The target is thioredoxin from Veillonellaceae.

Target sequence: MSAIIDVTSANFKEVVATNDKVTVVDFWAPWCGYCVRMMPVYDELAAALGDKVTLTKVNTDEQPELAQFFKIEILPTFAIFKNGEIVDRKIGFIPLEELKAAVEAHL

Starting nanobody (VHH), numbered sequentially along the chain: EVQLVESGGGVVQPGRSLRLSCAASGFTISSYNMHWVRQAPGKGLEWIGNIYTSGETFYNPSLKSLVTISRDDSTNTLYLQMNSLRAEDTAIYYCARELYPPGRYYEELAYWGKGTLVTVSS

Here is the predicted structure of the unmutated complex.
């Protein structure tokens, strides 16, 4: 079963940038209400997609350099990585089926 | 000029209730989604909940049974009712406004008050 991996500047390259699977990064913060409300949805996505993807999250309060590098100005932002590059972004509080469809489009 | 001023903080005993106020000026409070956020000593910011322009409210699940957010449009004031207060609820409490009117918005809390301190102590 896929676990959602906490990503920092220290493990970003290994977990996200060099990952052979489509990798999703949830850029979030503890003060962000929409981010908190999306967490159960993101858990459901992990269960639905299983080993097809790597699901991760970055706490932007703790990792401001990652947020700055990827120009994350709005939370939550779900960045979809393929072959080390962002191929899509979904922003805000969105339904499971919308997020799932966006990820599946890049599998 | 958009301003948010919190009040109603102070020292309260555990188990008691407290209502915080947030007086808004420079905008109509019912035109924006409004939030309460807190910061305990030595900790990061934690979202408490929000109220939509429609009046619908959403809360952090960890706090859902302890807090209620309401709004009085005639006085342009946001409220946070807190019940059964615990020592861990000691924090600075902030009200905040989203940058844009609702529609397709995401979390961008652009305007914050200076906060009001709540100390829960025996």
């Amino acid at each position: 079963m896929s676990a959602i991996i906490d990503v920092t500047s220290a493990n970003f390259k290994e977990v996200v940038a060099t990952n052979d699977k489509v990798t999703v990064v949830d850029f979030w913060a503890p003060w962000c209400g929409y981010c908190v409300r999306m967490m159960p949805v993101y858990d459901e996505l992990a269960a639905a997609l299983g080993d097809k993807v790597t699901l991760t999250k970055v706490n932007t309060d703790e990792q401001p350099e990652l947020a700055q590098f990827f120009k994350i100005e709005i939370l939550p932002t779900f960045a979809i990585f393929k072959n080390g590059e962002i191929v899509d972004r979904k922003i805000g509080f969105i339904p499971l089926e919308e997020l799932k469809a966006a990820v599946e489009a890049h599998l | 000029e958009v301003q948010l001023v919190e009040s109603g903080g102070g020292v309260v005993q555990p188990g008691r209730s407290l209502r915080l106020s947030c007086a808004a000026s420079g905008f109509t409070i019912s035109s924006y989604n409004m939030h309460w956020v807190r910061q305990a000593p030595g900790k990061g910011l934690e979202w408490i909940g929000n109220i939509y322009t429609s009046g619908e409210t959403f809360y952090n699940p960890s706090l859902k049974s302890l807090v209620t957010i309401s709004r009085d449009d005639s006085t342009n004031t946001l409220y946070l009712q807190m019940n059964s207060l615990r020592a861990e609820d000691t924090a600075i409490y902030y009200c905040a406004r989203e940058l844009y009117p609702p529609g397709r918005y995401y979390e961008e809390l652009a305007y914050w008050g200076k906060g009001t301190l709540v100390t829960v102590s025996s």

All structures and effects on binding described here are computed predictions, with no experimental test behind them.

The first variant carries p.Tyr106Phe and p.Glu107Ile in the nanobody's CDR3 loop. Tyr106 rests against the target's Ile74 and Ile91. Glu107 lies against target Trp31, Cys32 and Tyr34, hydrogen-bonds to the Tyr34 backbone, and pairs its own backbone with that of target Leu75. The variant scores below the start, which remains the working design. It cannot be placed reliably on the target, so its contacts are unknown. Both mutations remove polar groups, and lost hydrogen bonding is one possible cost.

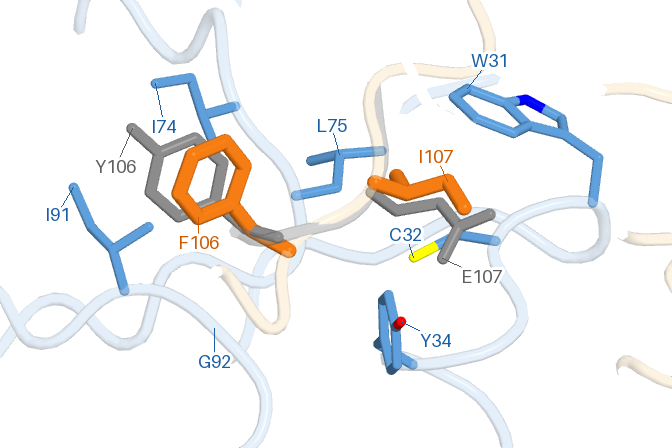
The sites of p.Glu107Ile and p.Tyr106Phe, with old side chains in gray, new ones in orange, and target residues including Trp31, Tyr34 and Ile74 in blue. Each close-up shows one of several predicted models, with close polar atoms joined by dashes; only those that persist from model to model count as bonds in the text.

The next variant combines p.Asn33Trp, p.Phe58Leu and p.Tyr106Phe. Asn33 in CDR1 hydrogen-bonds to target Tyr34, Phe58 in CDR2 leans on target Arg37, and Tyr106 meets the two target isoleucines. The combination is predicted to impair binding. No dependable pose emerges. Tryptophan may be too bulky to stand in for asparagine, but any of the three mutations could be responsible.

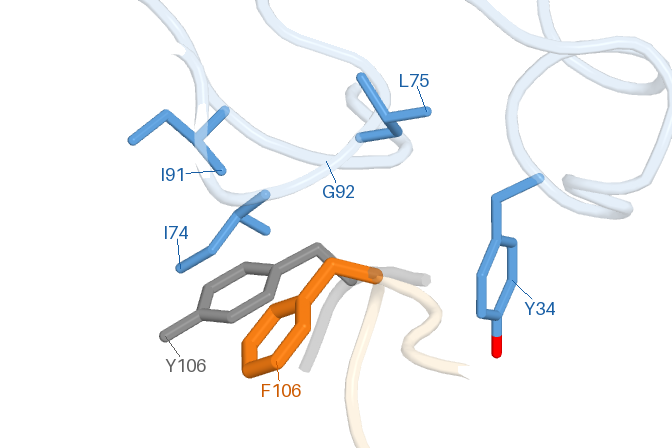
The p.Tyr106Phe mutation beside target Tyr34, Ile74, Leu75 and Ile91.

Now consider p.Tyr52Glu with p.Tyr105Ala. Tyr52 in CDR2 hydrogen-bonds to target Arg37, while Tyr105 in CDR3 only grazes target Tyr34. This variant scores far above the start and becomes the working design. Glu52 forms a salt bridge with Arg37. Ala105 settles against target Gly92 and makes a backbone-to-backbone hydrogen bond with target Phe93. Nearby, binder Glu107 gains contact with target Gly33 and leaves Trp31 and Cys32, and binder Glu98 loses its hydrogen bond to Tyr34. A carboxylate complements arginine's positive charge, and removing the ring at 105 plausibly lets the two main chains approach. How the gain divides between the mutations is unknown.

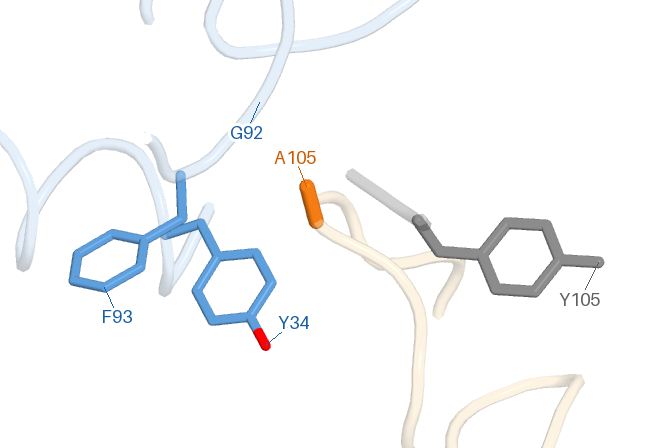
The p.Tyr105Ala mutation with target Tyr34, Gly92 and Phe93.

On this background come p.Phe58Gly and p.Glu107Lys. Phe58 contacts target Arg37, and Glu107 now sits against target Gly33 and Tyr34, hydrogen-bonding to the backbone of both. The pair is predicted to impair binding severely, and the model finds no convincing placement. Glycine offers no side chain for packing, while lysine's positively charged amino group cannot accept hydrogen bonds as a carboxylate does. Two supports may therefore be lost at once.

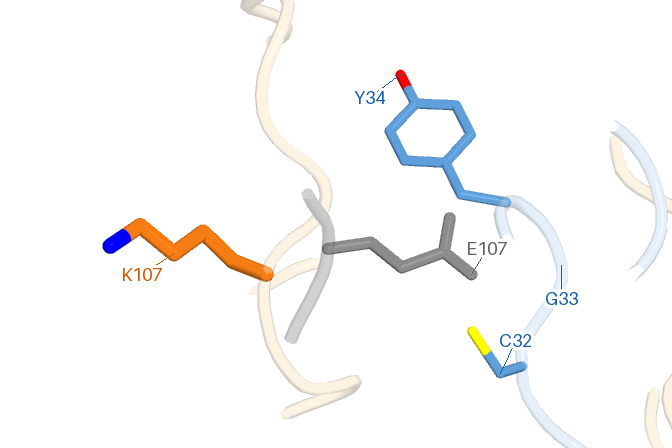
The p.Glu107Lys mutation, superimposed on the working design's pose, near target Cys32, Gly33 and Tyr34.

Three adjacent CDR3 residues change in p.Ala105Leu, p.Tyr106Met and p.Glu107Lys. On the target, Ala105 engages Gly92 and Phe93, Tyr106 touches Ile74, and Glu107 holds the backbone of Gly33 and Tyr34. The result scores below the working design. Leu105 merely brushes target Ile91, Met106 keeps the Ile74 contact, and Lys107 rests on Tyr34. Binder Asn33 and His35 pick up contacts with Tyr34, and binder Asn50 bonds to target Arg37, but these apparently fail to offset the backbone hydrogen bonds lost at 105 and 107.

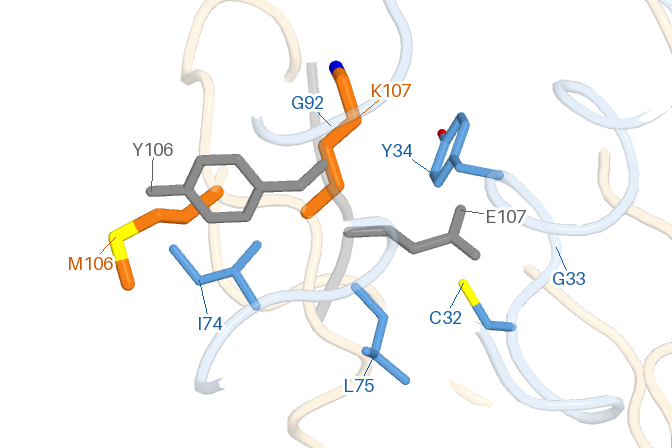
A view of p.Glu107Lys and p.Tyr106Met with target Gly33, Tyr34 and Ile74.

With p.Phe58Asp and p.Glu107Ser, the groups replaced are the ring against target Arg37 and the carboxylate at target Gly33 and Tyr34. Together they are predicted to impair binding. Asp58 stays against Arg37 and adds a salt bridge, whereas Ser107 touches Tyr34 without the backbone hydrogen bonds, perhaps because it is too short. An extra salt bridge does not guarantee a net gain.

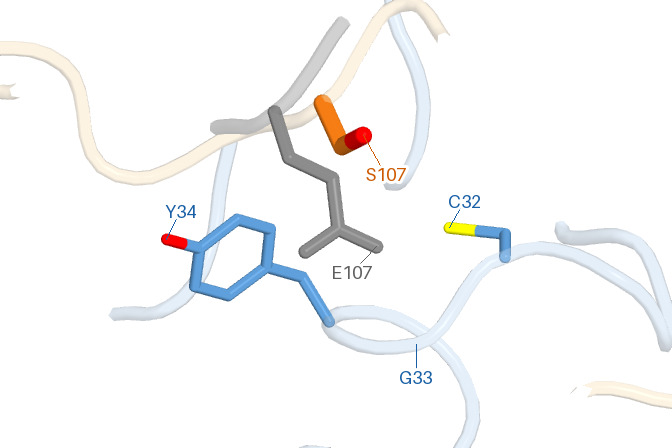
The p.Glu107Ser mutation next to target Cys32, Gly33 and Tyr34.

In CDR2, p.Asn50Gln accompanies p.Phe58Gln. Asn50 makes only glancing contact with target Arg37, which Phe58 lies against. The variant scores far below the working design. Each glutamine makes much the same contact as its predecessor, so the contacts do not explain the size of the drop.

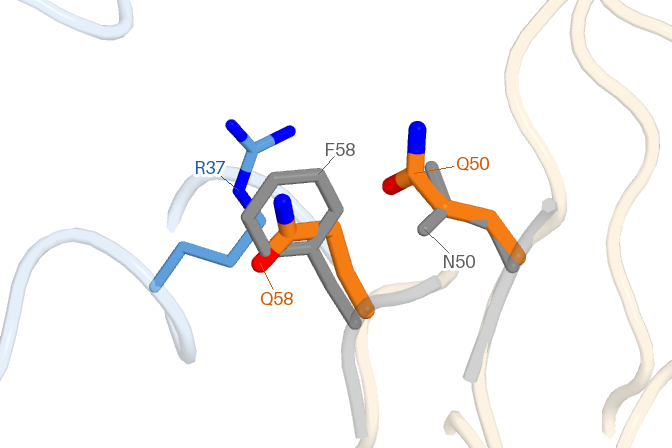
The mutations p.Phe58Gln and p.Asn50Gln around target Arg37.

Another variant joins p.Asn50Ile, p.Arg104Lys and p.Tyr106Phe. Asn50 and Arg104 skim target Arg37 and Tyr34, respectively, and Tyr106 contacts target Ile74. These mutations are predicted to impair binding greatly. Ile50 lightly touches Tyr34 and Arg37, Lys104 still skims Tyr34, and Phe106 stays on Ile74. Losing the amide at 50 or the hydroxyl at 106 could matter, but the contacts reveal no clear cause.

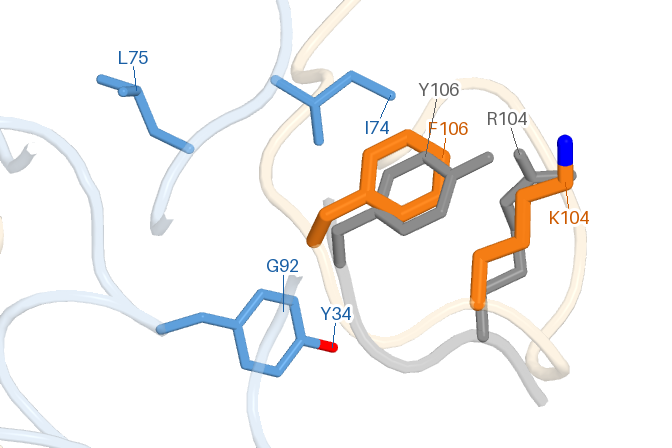
The sites of p.Tyr106Phe and p.Arg104Lys with target Tyr34, Ile74, Leu75 and Gly92.

Take next p.Phe58Lys and p.Ala105Tyr. Phe58 flanks target Arg37, and Ala105 lies on target Gly92 while bonding to the Phe93 backbone. The pair scores far below the working design and yields no trustworthy pose. Lysine would put a positive charge beside an arginine, and tyrosine restores a ring that may keep CDR3 away from the target's main chain.

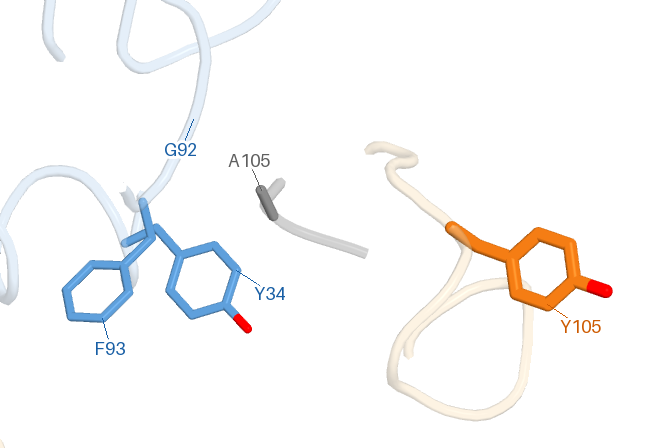
The p.Ala105Tyr mutation, overlaid on the working design's pose, with target Tyr34, Gly92 and Phe93.

The mutations p.Phe58Asp and p.Arg104Trp replace that same neighbor of target Arg37 and a residue in faint contact with target Tyr34. They are predicted to impair binding sharply. The binding geometry is uncertain, so the salt bridge seen earlier with Asp58 cannot be assumed. Either the missing ring at 58 or the new bulk at 104 might contribute.

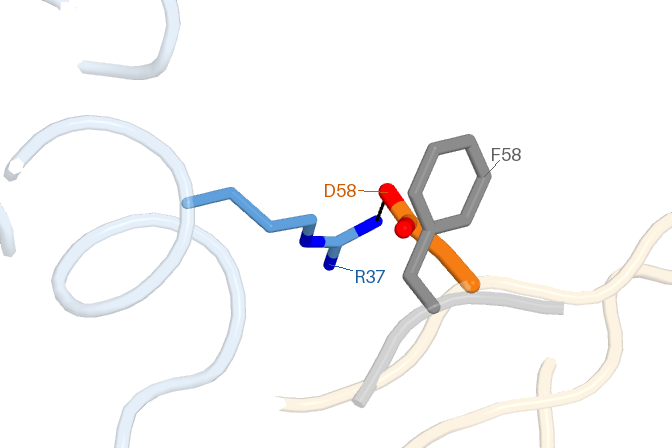
The p.Phe58Asp mutation alongside target Arg37.

Within CDR3, p.Arg104Leu, p.Tyr106Trp and p.Glu107Val come together. Arg104 grazes target Tyr34, Tyr106 meets target Ile74, and Glu107 bonds to the target backbone at Gly33 and Tyr34. This set scores below the working design. Leu104 has no persistent contact, Trp106 remains on Ile74, and Val107 simply rests against Tyr34. Hydrogen bonds appear from binder Asn33 and Glu98 to Tyr34 and from binder Asn50 to target Arg37. A likely cost is that valine's hydrocarbon side chain cannot reproduce glutamate's bonds.

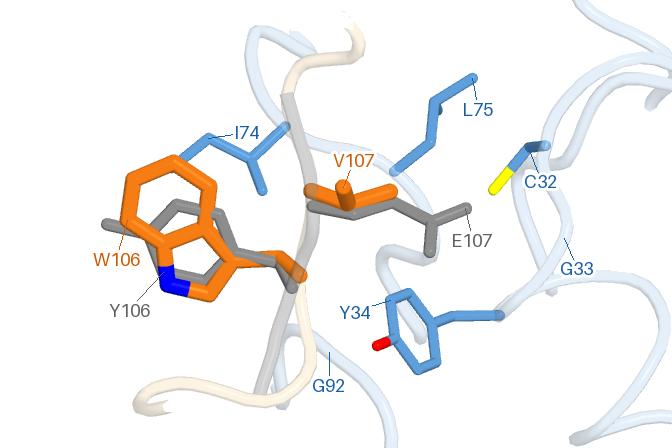
A view of p.Glu107Val and p.Tyr106Trp near target Gly33, Tyr34 and Ile74.

Two aromatic residues are exchanged in p.Phe58Gln and p.Tyr106Leu, the first lying against target Arg37 and the second against target Ile74. The exchange is predicted to impair binding strongly. With no reliable pose, we can only suggest that flat rings fit these surfaces better than their replacements do.

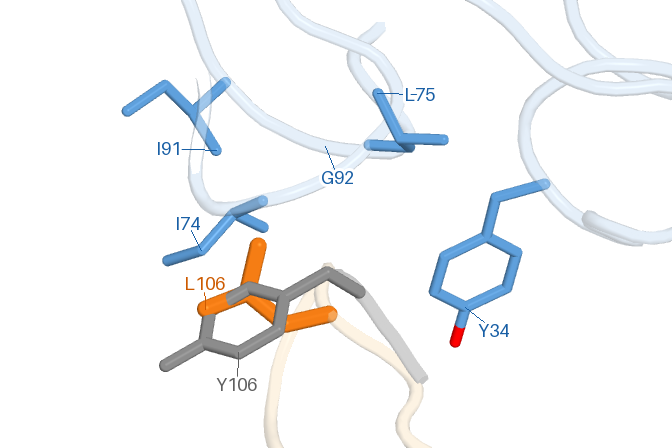
The p.Tyr106Leu mutation among target Tyr34, Ile74, Leu75 and Ile91.

The following variant carries p.Arg104Tyr, p.Ala105Asn and p.Glu107Gly. Arg104 scarcely reaches target Tyr34, Ala105 engages target Gly92 and Phe93, and Glu107 bonds to target Gly33 and Tyr34. The trio is predicted to improve binding, and all three mutations enter the working design. Asn105 retains the main-chain bond with Phe93, lies against Gly92 and Phe93, and adds hydrogen bonds to the target backbone at Ile91 and Phe93. Tyr104 has no lasting contact and Gly107 hardly meets Tyr34, although binder Asn33 and Glu98 regain their bonds to that tyrosine. Asparagine's compact amide can both donate and accept hydrogen bonds, which suits exposed backbone. That benefit may outweigh the loss of Glu107's contacts, though the mutations are not tested separately.

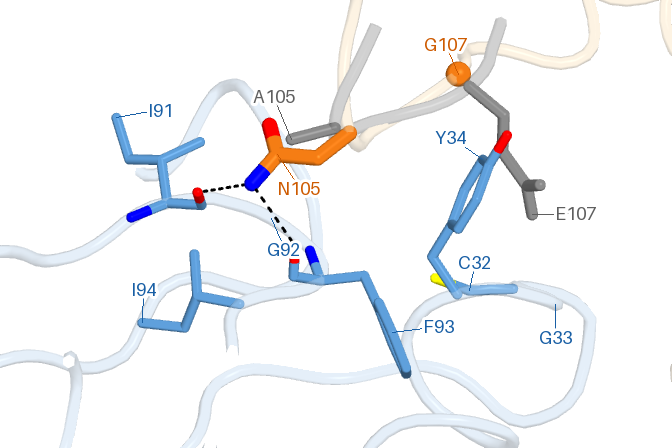
The sites of p.Ala105Asn and p.Glu107Gly with target Gly33, Tyr34, Ile91, Gly92 and Phe93.

To this design are added p.Asn33Phe, p.Asn105His and p.Tyr106Leu. Asn33 bonds to target Tyr34, Asn105 bonds to the target backbone at Ile91 and Phe93, and Tyr106 here touches both Ile74 and Ile91 of the target. The variant scores far below its parent. Phe33 and His105 make only marginal contacts, Leu106 keeps Ile74 alone, and binder Glu98 loses its bond to Tyr34. A new contact between binder Asn60 and target Val36 seems poor compensation for the missing hydrogen bonds. As with tyrosine, a ring at 105 may be too large.

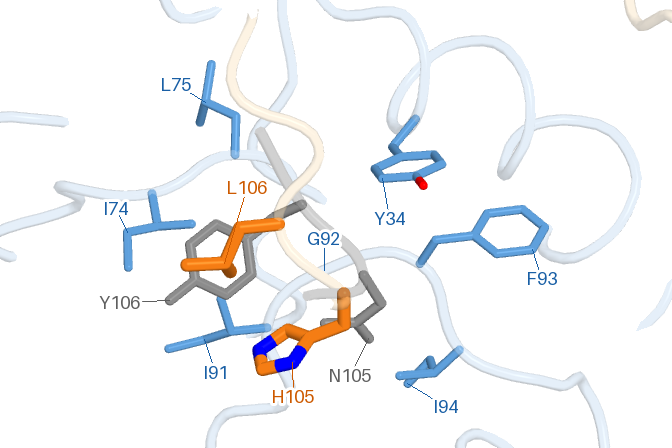
The mutations p.Asn105His and p.Tyr106Leu beside target Ile74, Ile91, Gly92 and Phe93.

Next come p.Glu98Leu, p.Gly107Asp and p.Leu109His. Glu98 touches and hydrogen-bonds to target Tyr34, while Gly107 and Leu109 just brush target Tyr34 and Trp31, respectively. The combination is predicted to impair binding severely, and no well-defined complex results. Leucine cannot supply Glu98's side-chain hydrogen bond, which may contribute. Whether aspartate alone would be tolerated at 107 remains open.

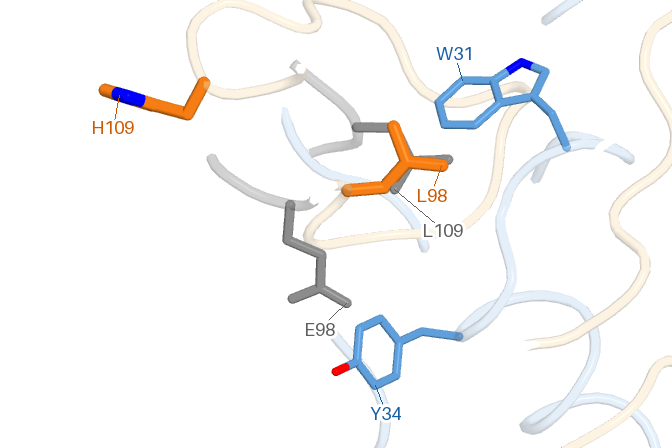
The mutations p.Glu98Leu and p.Leu109His, mapped onto the working design's pose, with target Trp31 and Tyr34.

The pair p.Leu99Glu and p.Glu108Arg alters two CDR3 residues that have no consistent contact with the target. Predicted binding is essentially unchanged, and the working design is kept. Neither new side chain engages the target, though binder Asn60 comes against target Val36. These positions probably tolerate the paired charge changes because they lie outside the interface.

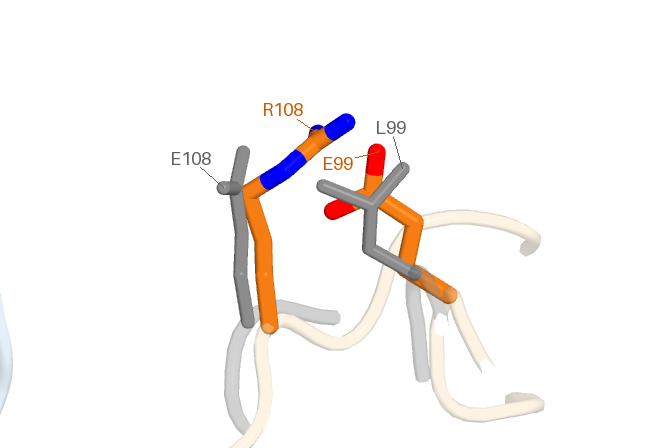
The sites of p.Leu99Glu and p.Glu108Arg, with no target residue near enough to appear.

In p.Tyr104Phe and p.Gly107Glu, the outgoing tyrosine has no stable target contact and the glycine only skims target Tyr34. This variant scores above the working design and replaces it. Phe104 lightly touches Tyr34, and Glu107 again lies against target Gly33 and Tyr34 and bonds to their backbone, while binder Asn33 and Glu98 give up their bonds to Tyr34. These two target residues begin a helix, where free backbone NH groups commonly welcome a carboxylate. Having Glu107 and Asn105 together is thus a plausible source of the gain, although Phe104 may contribute.

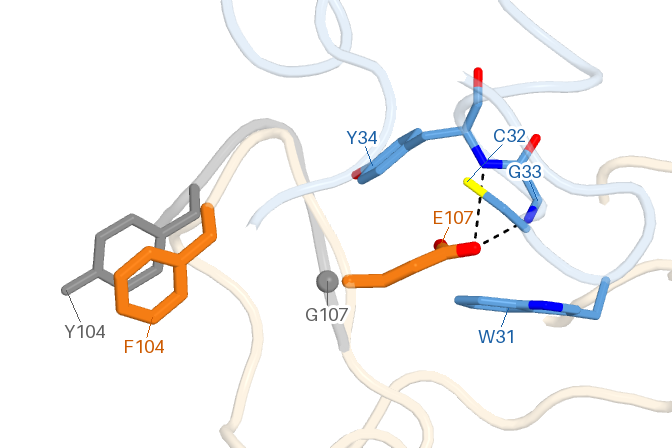
A view of p.Gly107Glu and p.Tyr104Phe with target Trp31, Cys32, Gly33 and Tyr34.

A further variant has p.Phe58Asp, p.Asn105Ser and p.Tyr106Phe. On the target, Phe58 contacts Arg37, Asn105 holds the stretch from Ile91 to Phe93, and Tyr106 contacts Ile74. The mutations are predicted to impair binding greatly. No credible pose is obtained. Serine may be unable to match the amide's hydrogen bonds, but two other contact residues change along with it.

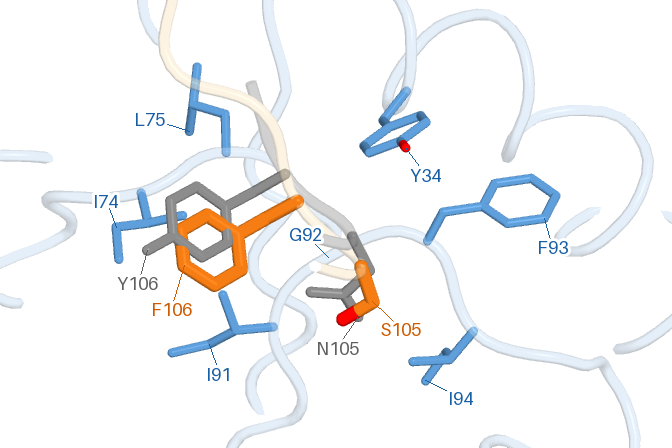
The mutations p.Asn105Ser and p.Tyr106Phe near target Ile74, Ile91, Gly92 and Phe93.

The mutations p.Asn50Trp, p.Glu52Leu and p.Phe58Glu all surround target Arg37, which Asn50 grazes, Glu52 holds in a salt bridge and Phe58 leans on. The variant scores far below the working design, and its position on the target is uncertain. Leucine removes the charge at 52, and a glutamate at 58 apparently does not rescue the combination, in which tryptophan may also crowd the site.

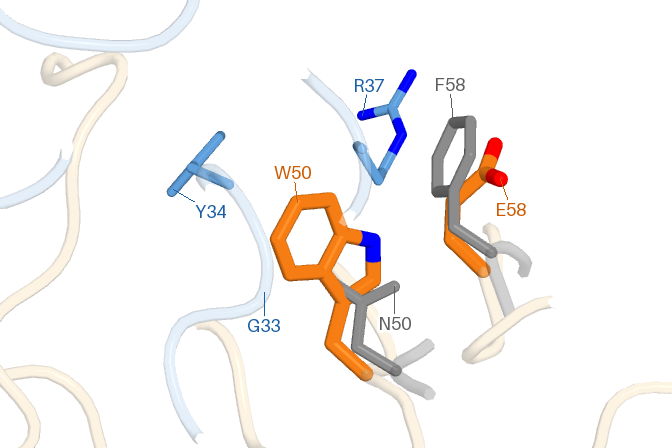
The sites of p.Asn50Trp and p.Phe58Glu with target Gly33, Tyr34 and Arg37.

The best design overall is the working design produced by p.Tyr104Phe and p.Gly107Glu. Its net differences from the start are p.Tyr52Glu, p.Arg104Phe and p.Tyr105Asn. It scores far above the start, and its interface is modeled with moderate confidence.

Final sequence: EVQLVESGGGVVQPGRSLRLSCAASGFTISSYNMHWVRQAPGKGLEWIGNIETSGETFYNPSLKSLVTISRDDSTNTLYLQMNSLRAEDTAIYYCARELYPPGFNYEELAYWGKGTLVTVSS

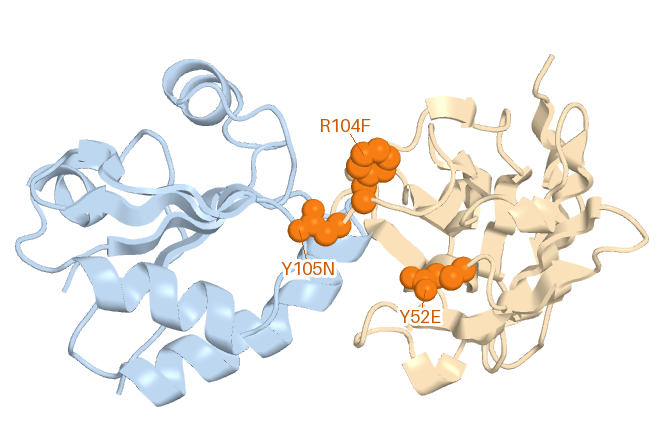
The whole final complex, with the target in pale blue, the nanobody in pale orange, and side chains that differ from the start as orange spheres.

The predictions favor a binder whose CDR3 hydrogen-bonds to two stretches of this thioredoxin's backbone: asparagine at 105 for target Ile91 to Phe93, and glutamate at 107 for the helix start at target Gly33 and Tyr34. Between them, tyrosine at 106 rests on target Ile74. Around target Arg37, the preferred arrangement is a negative charge at binder position 52 and an aromatic ring at 58. The framework completes the modeled interface, with Leu45 on target Trp31, Asn60 on target Val36, and Trp47 bonding backbone to backbone with target Pro30 while touching Trp31, Gly33, Val36 and Arg37. No variant tests these framework positions.

The predictions argue against bulky residues at binder position 105, lysine or aliphatic side chains at 107, and replacement of binder Asn50, Phe58 or Tyr106, even by similar residues. Because every variant carries several mutations, these preferences are inferred from recurring patterns and are not isolated effects. Overall, the models favor polar side chains that reach the target's exposed backbone and pair with its arginine, with the neighboring aromatic contacts left intact.